Client: The site I care about has a tyrosine in a loop, just after two prolines and near a helix. It belongs to a helix-turn-helix transcriptional regulator from Aneurinibacillus aneurinilyticus.

The target sequence is: MLDTERYCGGEDAEETHPIYKMKLYIKRNLAEELTLESLAELVHLHPQYVSRLFKQKTGLTLMDYIIQIRLEKAMPNLPPYQFQHSLF

My starting minibinder is: GPFSSPRARRLARRIEQIGELAAYLVAHIERTDPTPEQLRTVIEVLEEELDELQAIRAAARRDDPELLELIDRNRGDMHARLRRVRRLLRAAQ

The predicted pose of the binder on its target:
Amino acid sequence: MLDTERYCGGEDAEETHPIYKMKLYIKRNLAEELTLESLAELVHLHPQYVSRLFKQKTGLTLMDYIIQIRLEKAMPNLPPYQFQHSLF
Amino acid sequence: GPFSSPRARRLARRIEQIGELAAYLVAHIERTDPTPEQLRTVIEVLEEELDELQAIRAAARRDDPELLELIDRNRGDMHARLRRVRRLLRAAQ
């Protein structure tokens, strides 16, 4: 039985924790309908703010990130694509 | 040039990126022996990209005819890609 609760340095006013939570949820829930609205609700933030914050912190739009994760899972042999932000 | 405003240039670049990814994915699956699951994944990606093109179209100002024309051309291309990949999926099942 694993009882490991690692303390993440999550007590800060910075936006990093919500983005990490969304990334983790996306990777674990690819079969779900993932929308800006549902993910914003997950982290208790306004959708427009989440959209800007996600792009600012990751360099990818939320949609491009979801697309990237879906492609990585389904097509592990897809060659790197230099022209698309969502693949790199 | 045809896209003089910074907003129109950003949207035009985004539309081009969408088309480039879509064309790349279709070219890849047509050169490989994709599984039905891989074909379904490509369809999902193309559908998400088409939804983005439609959202850009809905937000486009009426006084940007060159941007509207670019959007509509790329939407047509995307529909053609979807028809092509859906045919591949049906043939693979």
């Amino acid at each position: 039985m694993l009882d490991t609760e690692r303390y993440c340095g999550g007590e800060d006013a910075e936006e990093t924790h919500p983005i990490y939570k969304m990334k983790l949820y996306i990777k674990r829930n690819l079969a779900e309908e993932l929308t800006l609205e549902s993910l914003a609700e997950l982290v208790h933030l306004h959708p427009q703010y989440v959209s800007r914050l996600f792009k600012q912190k990751t360099g990818l739009t939320l949609m491009d990130y979801i697309i990237q994760i879906r492609l990585e899972k389904a097509m592990p042999n897809l060659p790197p694509y230099q022209f698309q932000h969502s693949l790199f | 040039g045809p896209f003089s405003s910074p907003r129109a240039r950003r949207l035009a670049r985004r539309i081009e990126q969408i088309g480039e990814l879509a064309a790349y994915l279709v070219a890849h699956i047509e050169r490989t022996d994709p599984t039905p699951e891989q074909l379904r994944t490509v369809i999902e990606v193309l559908e998400e990209e088409l939804d983005e093109l439609q959202a850009i179209r809905a937000a486009a100002r009426r006084d940007d005819p060159e941007l509207l024309e670019l959007i509509d051309r790329n939407r047509g291309d995307m529909h053609a890609r979807l028809r092509r990949v859906r045919r591949l999926l049906r043939a693979a099942q």

Consultant: Every structure and effect here is computed, from comparisons of modelled interfaces, and none is measured. Each step mutates the template, meaning the best binder so far.

Client: In what direction, if any, do Q17Y, E20F, L21A and E52K together move binding?

Consultant: Sharply downward, in the prediction. The binder's Glu20 and Leu21 start out grazing the target's Tyr81, while Gln17 has no steady partner. Lys52 might be expected to relieve a charge clash with the target's Asp64, but the variant has no reliable pose, so the contacts cannot explain the loss.

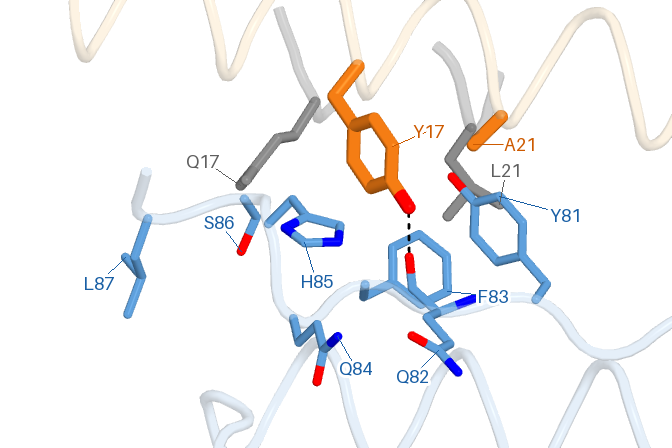
Q17Y and L21A near the target's Tyr81 to Leu87, with old side chains gray, new ones orange and target residues blue. Each close-up shows one of several predicted models, with close polar atoms joined by dashes; the discussion ignores those that don't recur across predictions.

Client: If Q17D and T41V are made, does binding suffer?

Consultant: No, predicted binding improves, and this becomes the template. The binder's Asp17 now brushes the target's Ser86 and Leu87. Val41 rests against the target's Arg70 and Ala74 as threonine did, with a methyl replacing the hydroxyl. That may suit a nonpolar contact, though either mutation could be responsible.

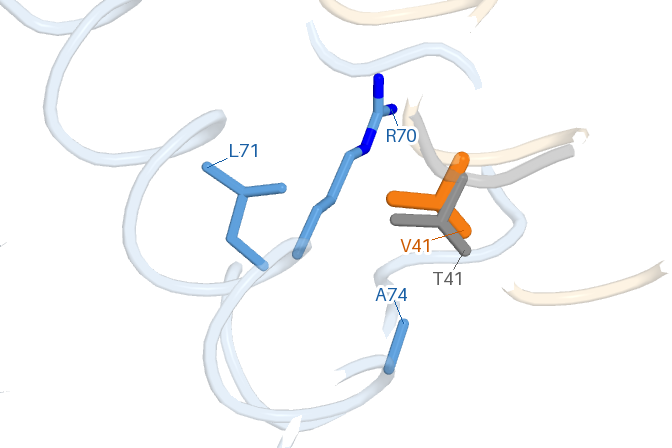
T41V beside the target's Arg70, Leu71 and Ala74.

Client: What is the net effect of R14K, D17E, H28N and E44L?

Consultant: A large predicted loss, with no dependable pose. In the template, the binder's Arg14 forms a salt bridge with the target's Asp64, and His28 lies against the target's Met75 and Leu78. Disturbing both may matter more than altering the light contacts at binder positions 17 and 44.

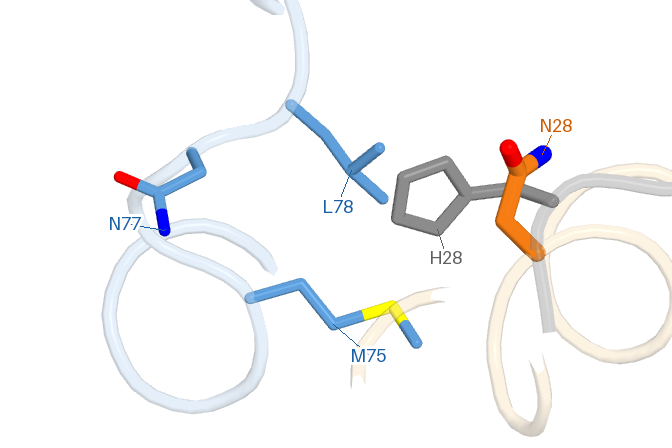
H28N with the target's Met75, Asn77 and Leu78.

Client: Would swapping the template for the R14N, L21F, L25K, V45G variant improve our hit?

Consultant: No, it is a major predicted setback, again without a trustworthy pose. Asn14 cannot form the salt bridge. The binder's Leu25 and Val45 normally cover the target's Leu71, along with Leu78 and Ile67 respectively. A charge and a glycine probably suit that greasy patch poorly, and Phe21 cannot be judged in their company.

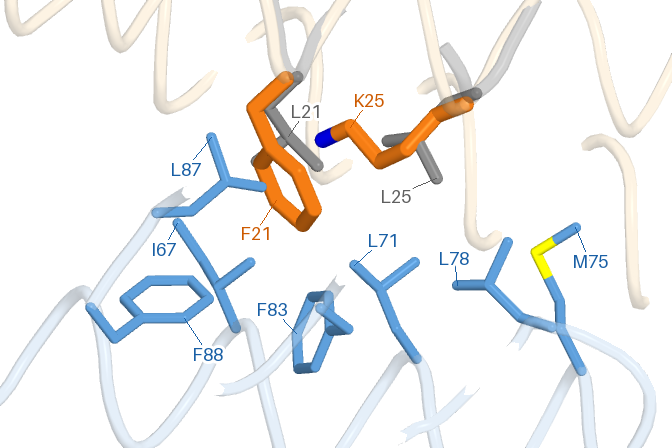
L21F and L25K laid onto the earlier pose, near the target's Leu71, Leu78, Leu87 and Phe88.

Client: Which way do H28A and V41A move binding?

Consultant: Far downward in the model, which cannot place the binder with confidence. Alanines offer less surface where the binder's His28 meets the target's Met75 and Leu78, and where Val41 meets its Arg70 and Ala74. At least one of those positions seems to need the bulk.

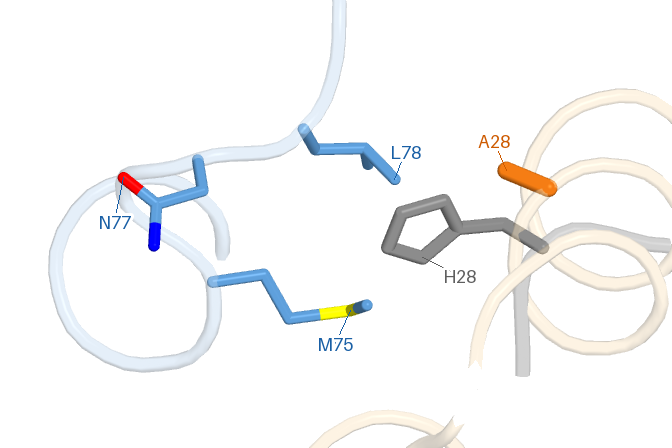
H28A near the target's Met75, Asn77 and Leu78.

Client: Would binding suffer with E16R, E20G, P36A and E49L?

Consultant: No, it is predicted to improve, so all four carry forward. The binder's Gly20 now grazes the target's Tyr81, and Leu49 its Met63 and Ile67, while Arg16 and Ala36 have no steady partners. The binder's Tyr24 regains a hydrogen bond to the target's Pro79 backbone, and Glu52 is no longer close to the target's Asp64, although the binder's His28 and Val41 each give up some contact. Shedding three glutamates may help the surfaces settle together.

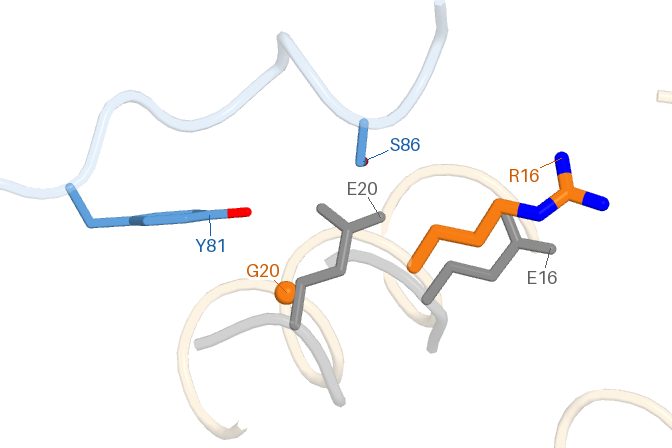
E20G and E16R with the target's Tyr81 and Ser86.

Client: What is the net effect of R16H, L21M, Y24L and E52S?

Consultant: A net loss in predicted binding. The binder's Met21 keeps leucine's contacts with the target's Tyr81 and Phe83. Leu24 keeps Tyr81 but loses the target's Leu78 and Pro79, hydrogen bond included, as it has no hydroxyl to donate. That is my leading suspect, though Ser52 also has less contact with the target's Met63.

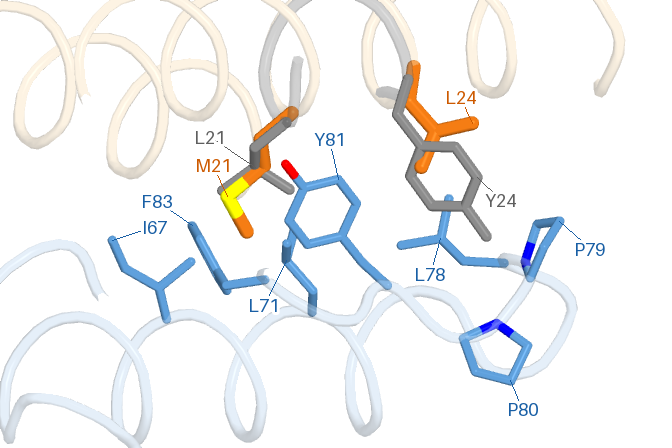
L21M and Y24L among the target's Leu78, Pro79, Tyr81 and Phe83.

Client: Is the R13L, R16N, D17K, H28L variant an improvement on the template?

Consultant: No, it is a predicted setback. The binder's Lys17 gains a salt bridge to the target's Asp64 and contact with Phe88, but gives up aspartate's packing against the target's Phe83 and hydrogen bond to the Gln84 backbone. Leu28 still meets the target's Leu78, and Leu13 only skims its Phe88. A new salt bridge does not guarantee a better design.

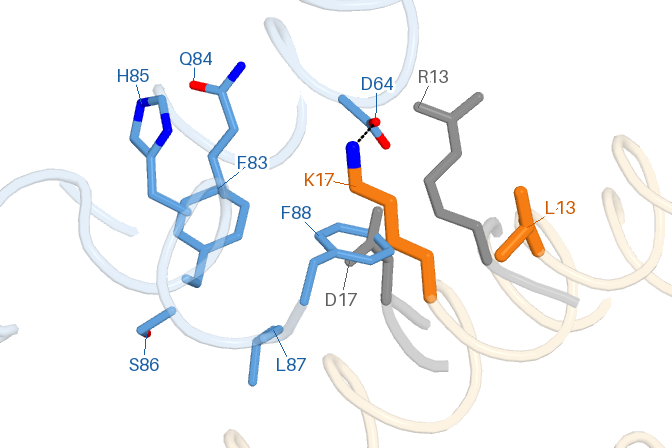
D17K and R13L near the target's Asp64, Phe83, Gln84 and Phe88.

Client: In what direction do R13A and L21W take binding?

Consultant: Upward, by prediction, and this is the new template. Leucine at binder position 21 reaches the target's Tyr81 and Phe83. Tryptophan keeps both and adds Asp64, Ile67 and Leu71, so its broad ring spans the target's loop and helix. That plausibly drives the gain, but the binder's Ala13 also finds a partner, the target's Ser86. The improvement comes despite the binder's Glu52 returning near Asp64.

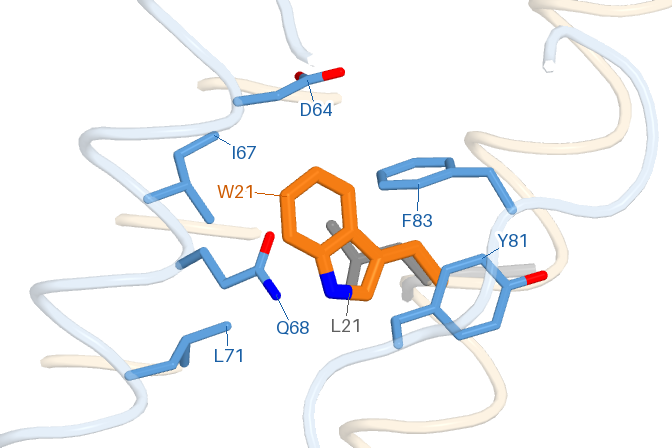
L21W among the target's Asp64, Ile67, Leu71, Tyr81 and Phe83.

Client: If R16E and W21F are made, does binding suffer?

Consultant: Yes, modelled binding suffers. The binder's Phe21 keeps most of tryptophan's partners but no longer reaches the target's Asp64, and the binder's Ile29 picks up the target's Met75. The smaller ring may fill the space less well. Position 16 has no steady contact either way, though its charge reversal could contribute.

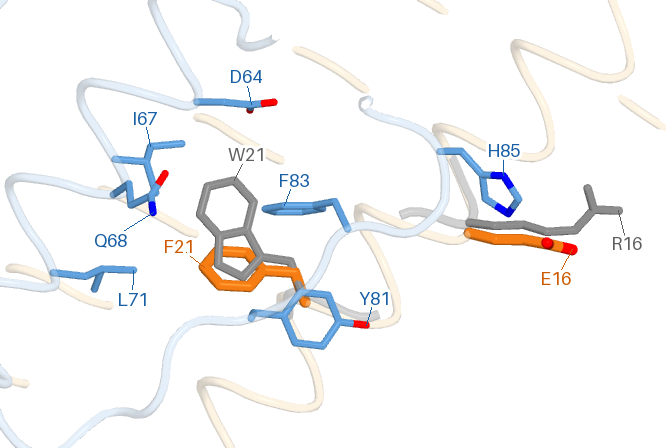
W21F and R16E with the target's Asp64, Ile67, Leu71, Tyr81 and Phe83.

Client: What is the net effect of V45S and R81Y in the binder?

Consultant: Essentially none is predicted, so the template stays. Ser45 only skims the target's Ile67 and Leu71, where valine packs, but the binder's Val41 now reaches Leu71, perhaps compensating. The binder's Glu48 loses a salt bridge with the target's Arg70. Binder position 81, on the third helix, has no steady contact.

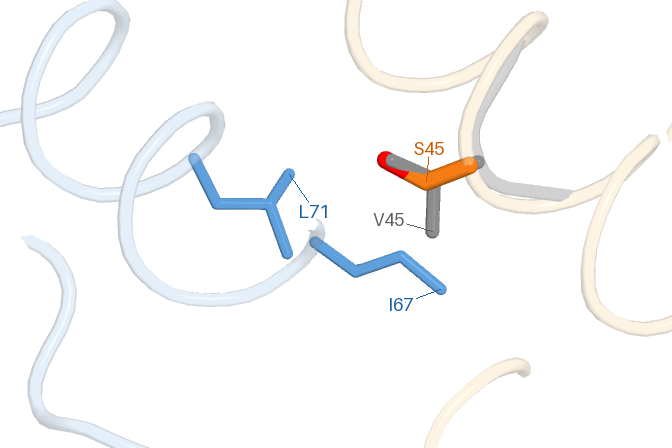
V45S facing the target's Ile67 and Leu71.

Client: Would V45S paired with L68H improve our hit?

Consultant: No, it is predicted to be a lateral change. The binder's His68 has no steady partner, and Ser45 and Val41 behave as before. The binder's Glu48 trades its salt bridge for contact with the target's Ile67. Both steps suggest that position 45 tolerates a small polar residue in this template.

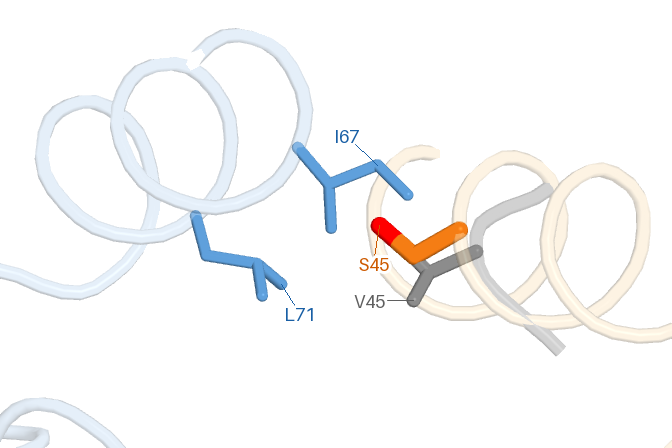
V45S in this variant, beside the target's Ile67 and Leu71.

Client: Which way, if any, do P2S and E48Q move binding?

Consultant: Predicted binding stays about where it is, and we keep the template. The binder's Gln48 replaces the salt bridge to the target's Arg70 with a hydrogen bond and leans on its Ile67, while Trp21 adds the target's Gln68. Ser2 makes no steady contact. The charge at position 48 looks dispensable.

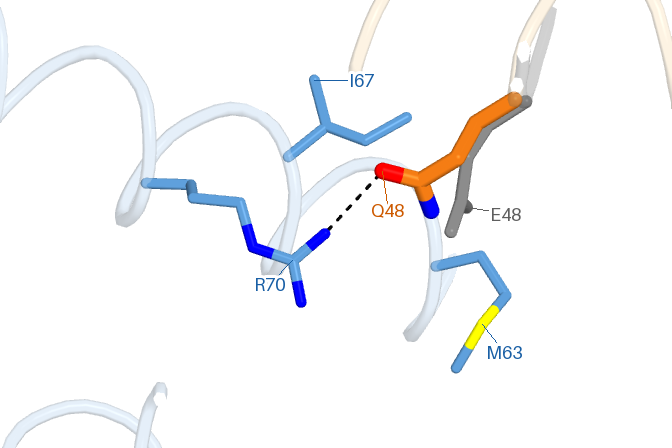
E48Q with the target's Met63, Ile67 and Arg70.

Client: Would binding suffer under D17Q and Y24R?

Consultant: Yes, severely in the prediction, and the pose shifts. The binder's Asp17 and Tyr24 hold the target's loop through packing and hydrogen bonds to the Gln84 and Pro79 backbones. Gln17 merely brushes the target's Leu87, and Arg24 its Ser86 and Leu87. Losing both attachments probably lets the loop slip.

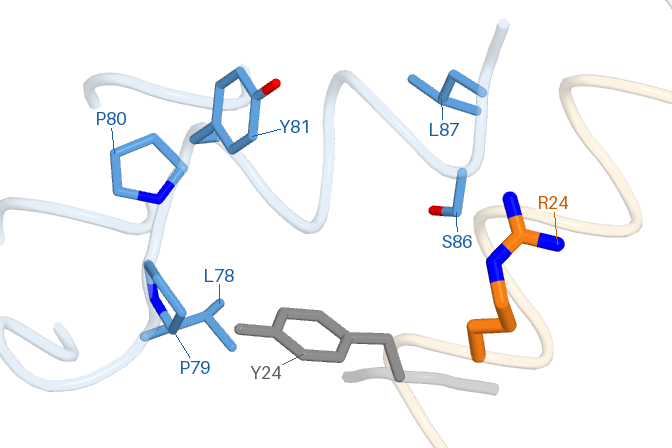
Y24R near the target's Leu78, Pro79, Tyr81, Ser86 and Leu87.

Client: What is the net effect of A13W, D17S, G20F and Y24P?

Consultant: A heavy predicted loss. The binder's Ser17 and Pro24 have no steady contacts, and proline tends to disrupt a helix. Phe20 meets the target's His85 and Trp13 grazes its Leu87 and Phe88, but the binder's Trp21 loses the target's Asp64. The added rings apparently cannot replace the original hold on the loop.

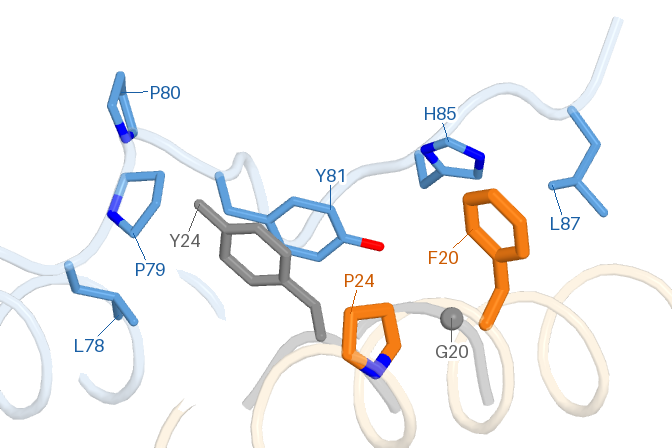
Y24P and G20F near the target's Leu78, Pro79, Tyr81 and His85.

Client: Would trading the template for the L25Y, H28L variant help?

Consultant: No, the model shows a large setback. The binder's Tyr25 keeps the target's Leu71 and adds Met75, and Leu28 keeps the target's Leu78. However, the binder's Tyr24 loses Leu78. The bulkier residue at 25 may crowd the interface, but the contacts hardly account for so large a drop.

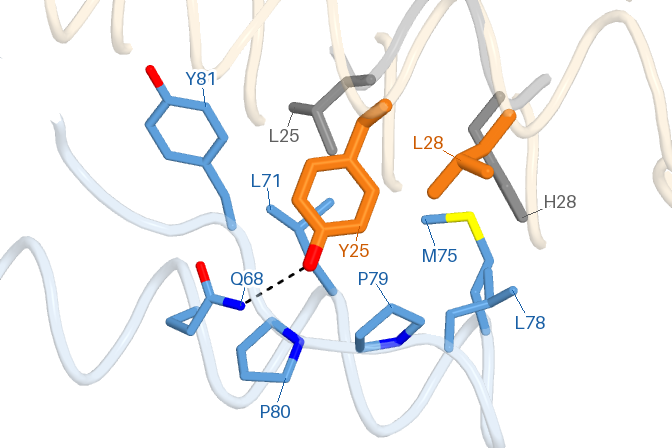
L25Y and H28L among the target's Leu71, Met75 and Leu78.

Client: In what direction do Y24R and E48R move binding?

Consultant: Steeply downward in the prediction, with a shifted pose. The binder's Arg24 has no steady contact. Arg48 leaves the target's Arg70, now a like charge, and pairs with its Asp64. Meanwhile the binder's Arg14 loses that salt bridge, and Trp21 loses the target's Asp64 and Ile67. Some new packing elsewhere does not make up the difference.

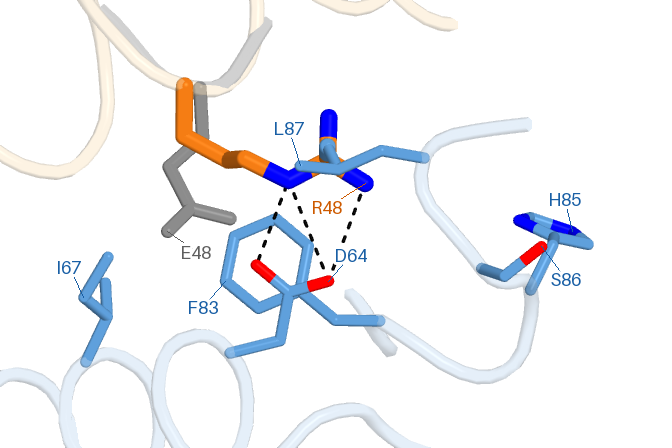
E48R, with the old binder laid onto the new pose, near the target's Asp64 and Ile67.

Client: Which design comes out best overall?

Consultant: The template formed by the R13A and L21W step, which also carries E16R, Q17D, E20G, P36A, T41V and E49L. It has a confidently modelled interface and is predicted to bind far better than the start.

Its sequence is: GPFSSPRARRLAARIRDIGGWAAYLVAHIERTDPTAEQLRVVIEVLEELLDELQAIRAAARRDDPELLELIDRNRGDMHARLRRVRRLLRAAQ

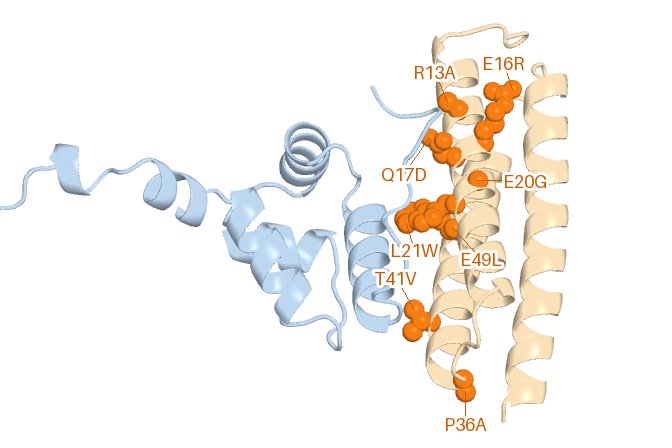
The whole final complex, with the target pale blue, the binder pale orange and side chains that differ from the start as orange spheres.

Client: So what does this target want from a binder?

Consultant: The predictions favor a large aromatic at binder position 21, with tryptophan bridging the target's Ile67 and Leu71 to its Tyr81 and Phe83. They favor the binder's Tyr24 and Asp17, which both pack against the target's loop and hydrogen bond to its backbone, and Arg14 opposite the target's Asp64. The binder's Leu25, His28, Val41 and Val42 cover the target's nonpolar Leu71, Leu78, Ala74 and Met75, with Gln38 bonding to the Ala74 backbone. Small residues at binder positions 13 and 20 accompany gains, while 45 accepts serine and 48 glutamine.

Since these mutations all come in groups, individual roles remain inferences. Still, the predictions argue against replacing the binder's Tyr24, putting charge or extra bulk at 25, shrinking 28 and 41 together, or pursuing a new salt bridge to the target's Asp64 at the cost of the hold on its loop.